Researcher: The target is the Galbibacter nucleoid-associated protein JoomaDRAFT_3351: MFGDLMGMMGKLKETQQKIEETKKRLDTITVSEESADKLLSITMTANRELKSLEINDELLQDKEQLEDYLVLHINKAIEQATKINEAELGAVAKEGMPNIPGMDMFK

The starting binder is a nanobody, numbered sequentially along its chain: QVQLVESGGGLVQAGDSLTLSCAASGRTFSIQTMGWFRQHPGKEREFVASIFRIADIEYYADSVKGRFTISRDDVKNMVYLQMNSLKPEDTAVYYCAAITEGVLSTKESNYDYWGQGTQVTVSS

Backbone model:
Amino acid sequence: MFGDLMGMMGKLKETQQKIEETKKRLDTITVSEESADKLLSITMTANRELKSLEINDELLQDKEQLEDYLVLHINKAIEQATKINEAELGAVAKEGMPNIPGMDMFK
Amino acid sequence: QVQLVESGGGLVQAGDSLTLSCAASGRTFSIQTMGWFRQHPGKEREFVASIFRIADIEYYADSVKGRFTISRDDVKNMVYLQMNSLKPEDTAVYYCAAITEGVLSTKESNYDYWGQGTQVTVSS
């Protein structure tokens, strides 16, 4: 009993360390979102840190169009980054769930 | 270093389904993202769908979402595009493309490798 608890605590600590390592690795994975007409390009990390915007001069001629493009494409980039972020962190967290006798009772 | 070959294009009727295939060869272990682009007559290539190796994360252009499905088979080094409920507006040359960097992208210029393209024609 006591030795089983110590083993489970070790597994949880290992999982926590893997989560922190994964968060750091997610800073090196990027998402690039470009509008269909190629007038706007956005790059951000899988932690949703915006890295760059590339705006074609044609968009600068119409402020309302530029604003609409920014809202649309930044949100699409966030969606893509979030998919990667949740998949990577979720997989690591789920892998570290110990099989504790009686755990099913808490579901 | 990576070669991509599309197949499965052809002439179909509106409402039909069609499956495109993309065979990858060469240094396929380095591929992180596979994507499909299409080029309508007289237009620039546009993004259709992508699949990221990690967790098979899929992303679709709004114009095809709900009708098209991207999938892959790592054992065969294949990527597929299942196209359902085809419309005349889907008529284009379809290209398979790949990224070897850790980038999920709808941006054409991020794709390192390209296939030759396969024609899809949807008649009304």

How does it sit?

Modeller: Every structure and binding outcome here is computed, with nothing measured. The binder's CDR3 runs along a target strand, with G102, L104 and T106 making backbone hydrogen bonds to target T30 and S32. Binder K107 forms a salt bridge with target E54. In CDR2, F52, I54, I57 and Y59 rest against the target helix spanning Q80 to E88. Binder D62 and E108 pair with target K76 and K38, respectively.

Researcher: What does Y59F do in CDR2?

Modeller: Predicted binding is reduced. Phenylalanine keeps tyrosine's contact with target Q80 and adds K83, so the contacts don't explain the drop. The missing hydroxyl may matter on this polar surface.

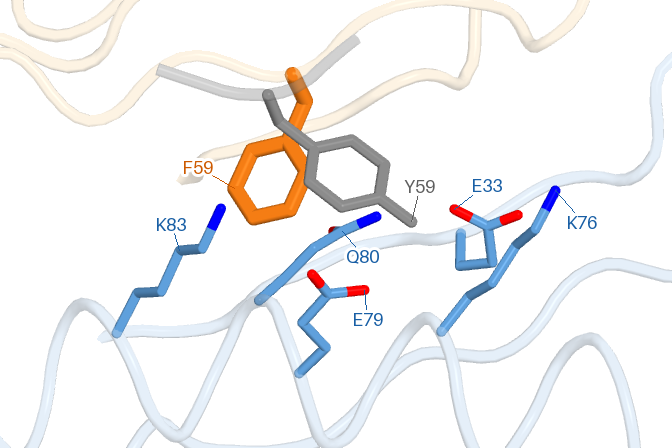
Y59F beside target E33, Q80 and K83, with the old side chain gray, the new one orange and target residues blue. Each close-up shows one of several predicted models, with close polar atoms joined by dashes; some don't hold up in repeat predictions, and the text doesn't count them.

Researcher: And A55V, in the same loop?

Modeller: Predicted binding is greatly reduced. Alanine only grazes target A87, and with valine the complex cannot be modelled reliably. There may be little room for a branched side chain.

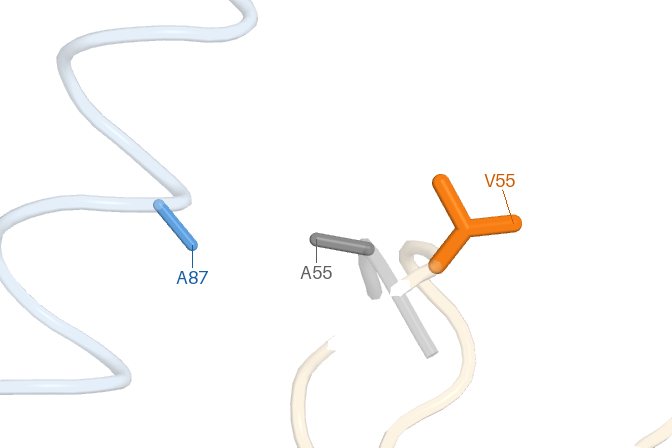
A55V near target A87.

Researcher: What about K107S in CDR3?

Modeller: It reduces predicted binding. Serine still touches target E34 but gives up lysine's hydrogen bond to S41 and salt bridge to E54. Despite new hydrogen bonds elsewhere, this acidic patch seems to prefer a long, positive side chain.

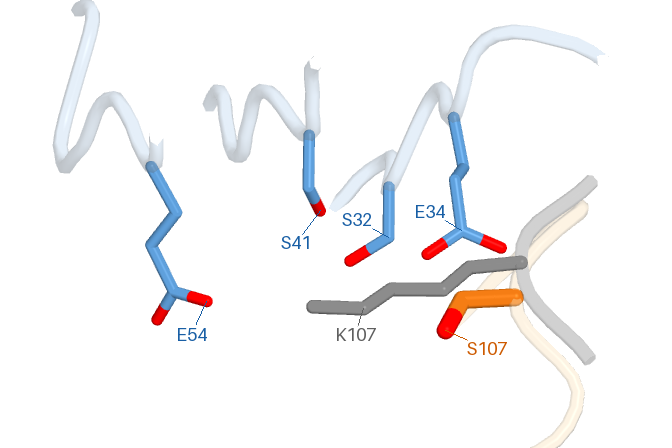
K107S with target S32, E34, S41 and E54.

Researcher: Suppose Y59I, V103L and K107E come together?

Modeller: Predicted binding is sharply reduced, and no dependable pose emerges. Glutamate at 107 could repel target E34 and E54, but the trial can't separate that from losing the ring against Q80 or enlarging the valine near T30.

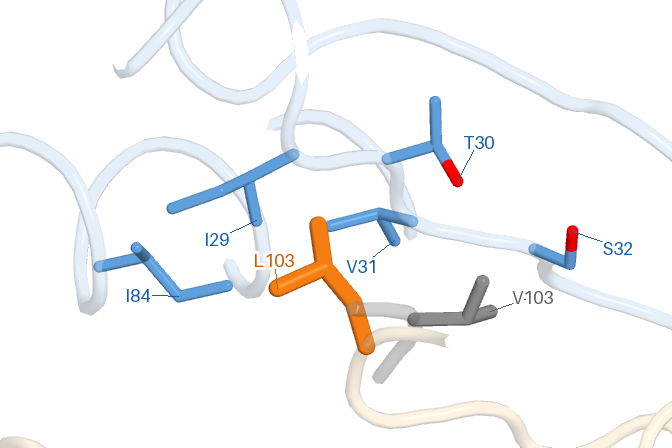
V103L near target T30 and S32, with the variant laid onto the earlier design's pose.

Researcher: How do I54T, L104W and T106S fare?

Modeller: Predicted binding is improved, and this becomes the current lead. Isoleucine at 54 only packed against target E88; threonine also hydrogen-bonds to it and touches A87. Tryptophan keeps leucine's backbone bonds and I84 contact while spreading onto target V31, S32 and Q80, bridging strand and helix. Serine at 106 loses threonine's bond to target E33, which binder Y59 now engages. Binder E44 also forms a salt bridge with target K38. This trial alone can't divide the credit.

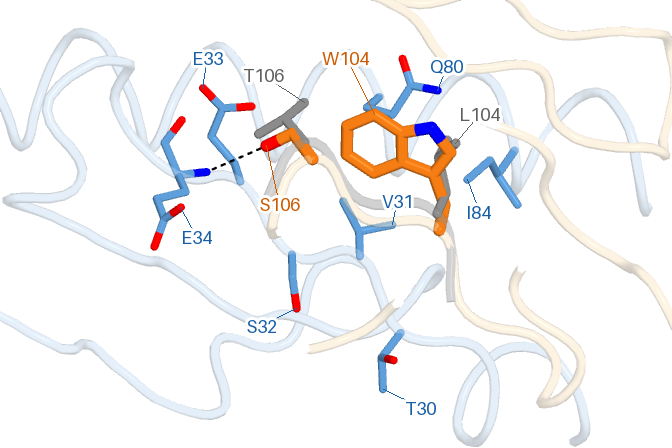
L104W and T106S among target V31, S32, E33, Q80 and I84.

Researcher: From that design, what about F52Y, T54H and Y59H?

Modeller: They leave predicted binding much reduced. Y52 keeps phenylalanine's contact with target I84 and bonds to E88, but H54 scarcely reaches E88. H59 bonds to target Q80 instead of E33. The new hydrogen bonds apparently don't make up for the losses.

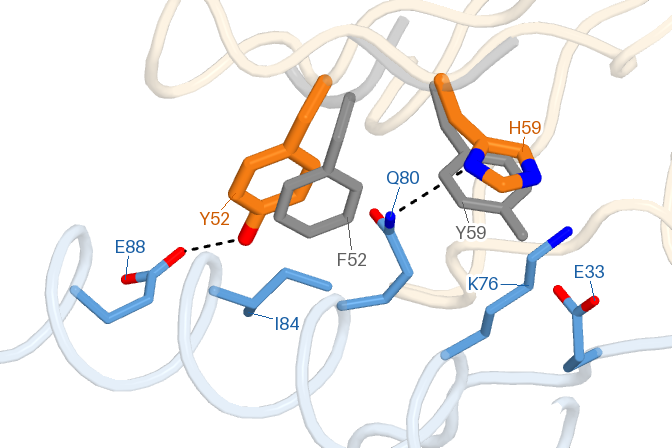
Y59H and F52Y with target E33, Q80, I84 and E88.

Researcher: And F52L, A55D and S105R?

Modeller: Predicted binding is heavily reduced, with no trustworthy pose to inspect. The ring against target I84 is gone, and small residues near A87 and S32 become larger and charged. Any of these could be responsible.

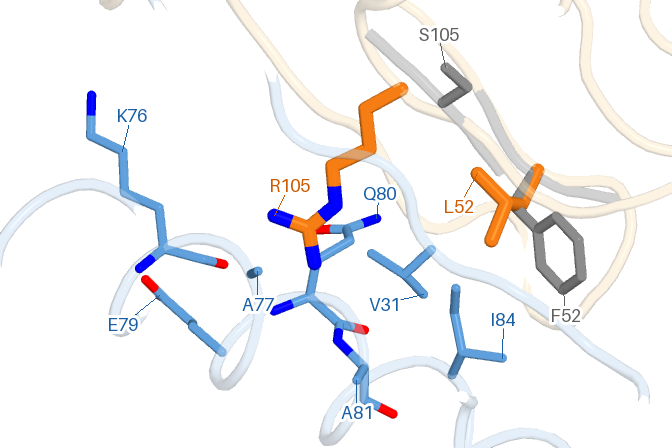
S105R and F52L near target V31, Q80 and I84, with the variant superimposed on the earlier design's pose.

Researcher: What happens with V103Q in CDR3?

Modeller: Predicted binding is greatly improved, making this the current lead. Valine only brushed target T30, whereas glutamine packs against it and forms a hydrogen bond. A longer, polar side chain seems to suit that threonine.

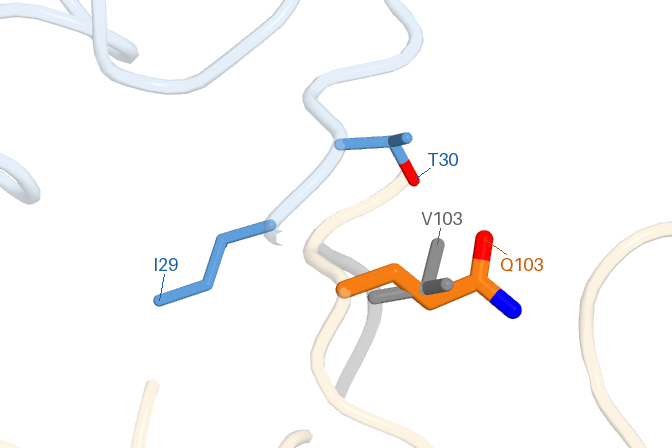
V103Q beside target I29 and T30.

Researcher: And W104Y next door?

Modeller: That strongly reduces predicted binding. The backbone bonds survive, but tyrosine loses the packing against target S32, and binder T54 leaves target A87. Tryptophan's broader ring probably fills the space between strand and helix better.

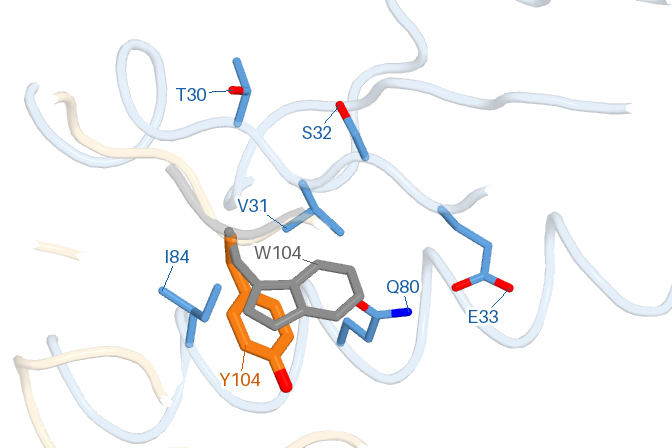
W104Y among target V31, S32, Q80 and I84.

Researcher: How about T54I, G102P and K107R?

Modeller: Predicted binding is essentially unchanged, so the current lead stays. Arginine keeps lysine's partners and adds a salt bridge to target E34, and proline preserves the backbone bond to T30. However, isoleucine loses the hydrogen bond to target E88, and binder W104 loses target I84. Gains and losses may cancel.

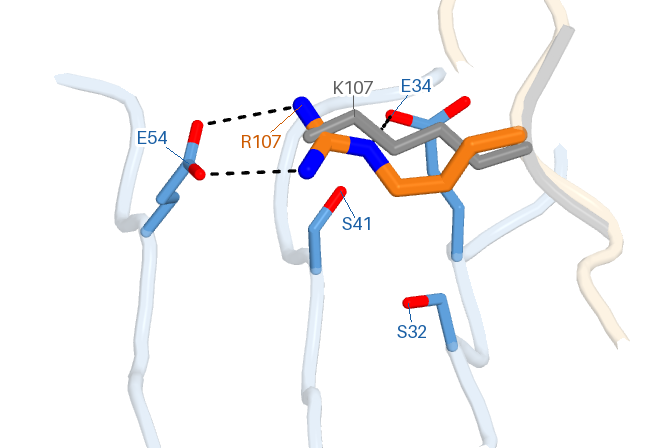
K107R with target S32, E34, S41 and E54.

Researcher: What does Y59E do to the current lead?

Modeller: Predicted binding is reduced by a wide margin. Glutamate forms a salt bridge with target K83 but abandons tyrosine's contacts with E33 and Q80, while binder W104 slips off target I84. The charge pair seems a poor substitute.

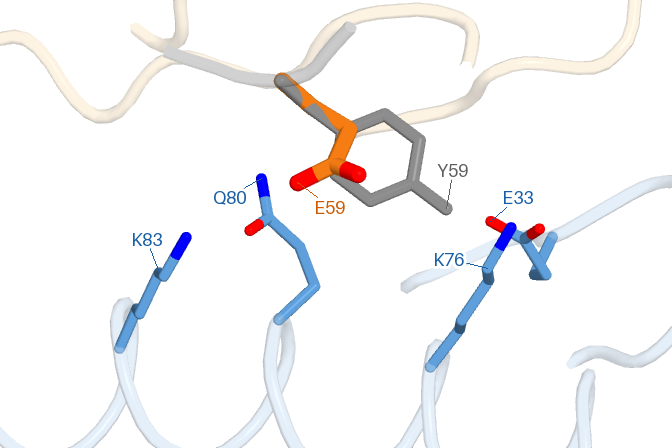
Y59E with target E33, Q80 and K83.

Researcher: What about Q32G in the binder's CDR1, together with I57L and W104Y?

Modeller: The result is much reduced predicted binding. Glycine drops a faint contact with target E88, leucine adds A87 to isoleucine's packing, and tyrosine loses packing on V31 and S32. W104Y was costly alone, so the other mutations needn't be to blame.

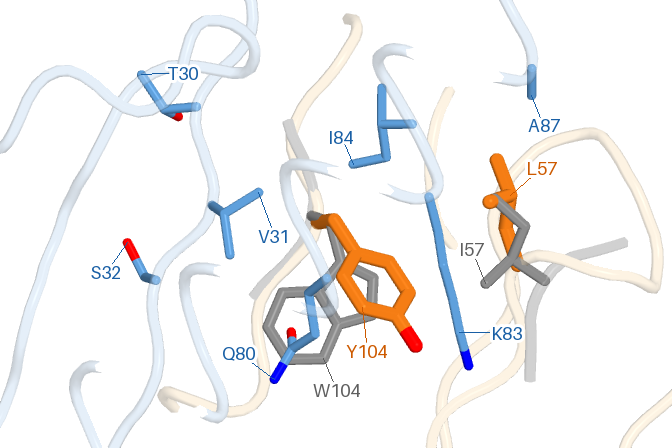
W104Y and I57L with target V31, S32, K83, I84 and A87.

Researcher: And S105D in CDR3?

Modeller: Predicted binding is sharply reduced. Aspartate touches target S32 more than serine did, but binder G102 loses its backbone bond to target T30, and W104 its packing on S32. The larger, charged group may disturb the loop's fit along the strand.

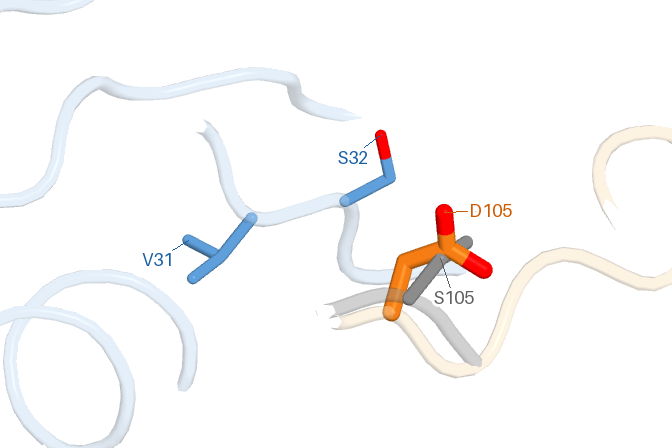
S105D beside target V31 and S32.

Researcher: How does Y59D compare with the current lead?

Modeller: It greatly reduces predicted binding. Aspartate bonds to target Q80 but puts a negative charge beside E33, tyrosine's former partner, and repulsion is plausible. Binder D62 also loses its salt bridge, and W104 some packing.

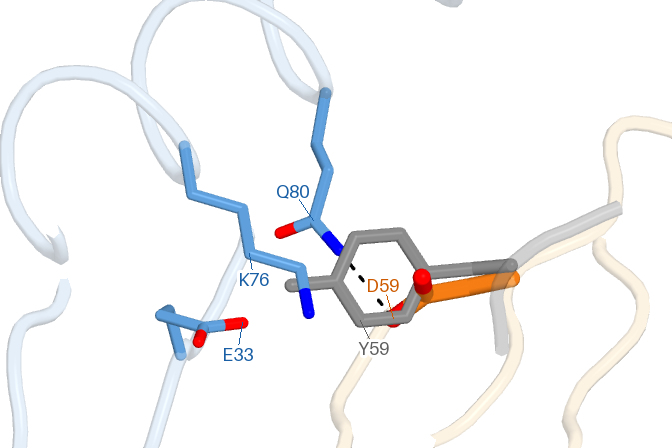
Y59D with target E33, K76 and Q80.

Researcher: What about T54I by itself?

Modeller: Predicted binding is reduced. Isoleucine still packs against target A87 and E88 but cannot hydrogen-bond to the glutamate, which points to threonine's hydroxyl as useful. It also suggests that G102P, K107R or both offset this mutation earlier.

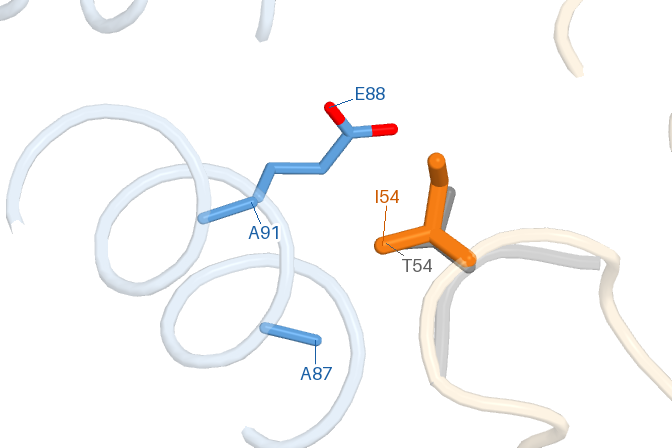
T54I against target A87, E88 and A91.

Researcher: And G102D in CDR3?

Modeller: Predicted binding is improved, giving a new current lead. Aspartate keeps glycine's backbone bond to target T30, packs against I29 and forms a salt bridge with R25. Those gains seem to outweigh the nearby negative charge of target E88 and binder N110's lost bond to target S32.

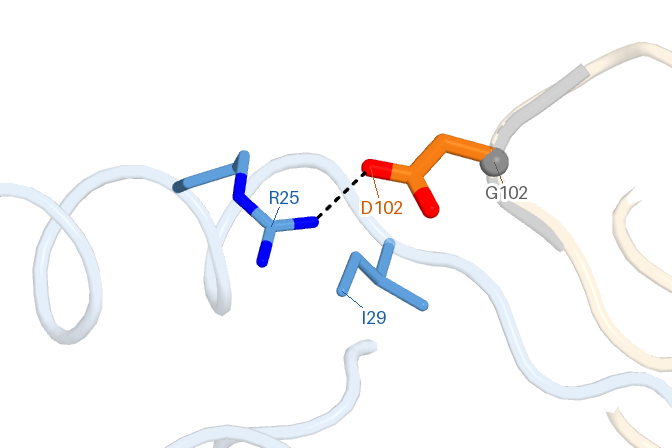
G102D with target R25 and I29.

Researcher: From there, what do I57L, D102E and S105L give?

Modeller: Greatly reduced predicted binding, without a reliable pose. The mutations reshape the side chain against target K83, I84 and A87, lengthen the acid facing R25, and add bulk near S32. Crowding at 105 would fit the S105D result, but no mutation is isolated here.

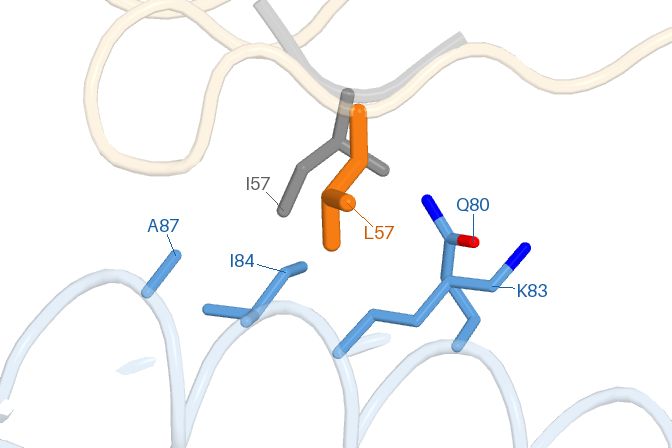
I57L near target K83, I84 and A87, with the variant laid onto the earlier design's pose.

Researcher: Which design is best overall?

Modeller: The one carrying I54T, G102D, V103Q, L104W and T106S. Its predicted binding is greatly improved over the start, and its interface is modelled with confidence.

Its sequence is: QVQLVESGGGLVQAGDSLTLSCAASGRTFSIQTMGWFRQHPGKEREFVASIFRTADIEYYADSVKGRFTISRDDVKNMVYLQMNSLKPEDTAVYYCAAITEDQWSSKESNYDYWGQGTQVTVSS

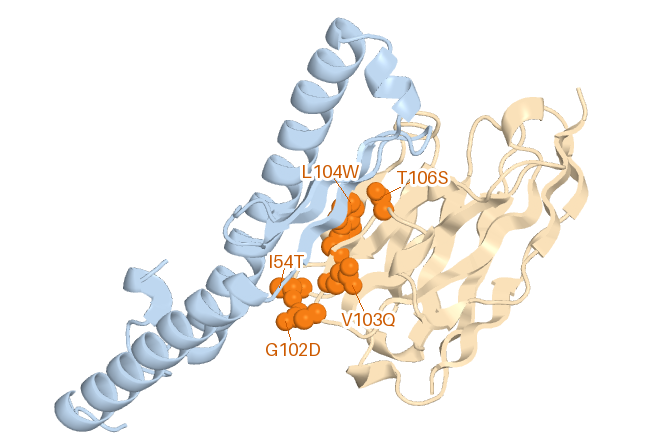
The final complex, with the target pale blue, the binder pale orange and side chains that differ from the start as orange spheres.

Researcher: So what does this target want from a binder?

Modeller: The predictions favor a CDR3 whose backbone pairs with the target strand at T30 and S32. Along that loop, they favor aspartate at 102 for target R25, glutamine at 103 for T30, tryptophan at 104 between strand and helix, and a long positive side chain at 107 for the acidic patch around E54.

In CDR2, they favor threonine at 54 for target E88 and tyrosine at 59 for E33 and Q80. Binder F52 and I57 supply hydrophobic packing on target I84, though neither was varied alone, and binder E44, D62 and E108 pair with target lysines.

The predictions argue against enlarging binder A55 or S105, shrinking W104, removing the positive charge at 107 or putting an acid at 59, even when the mutation brings a new contact of its own.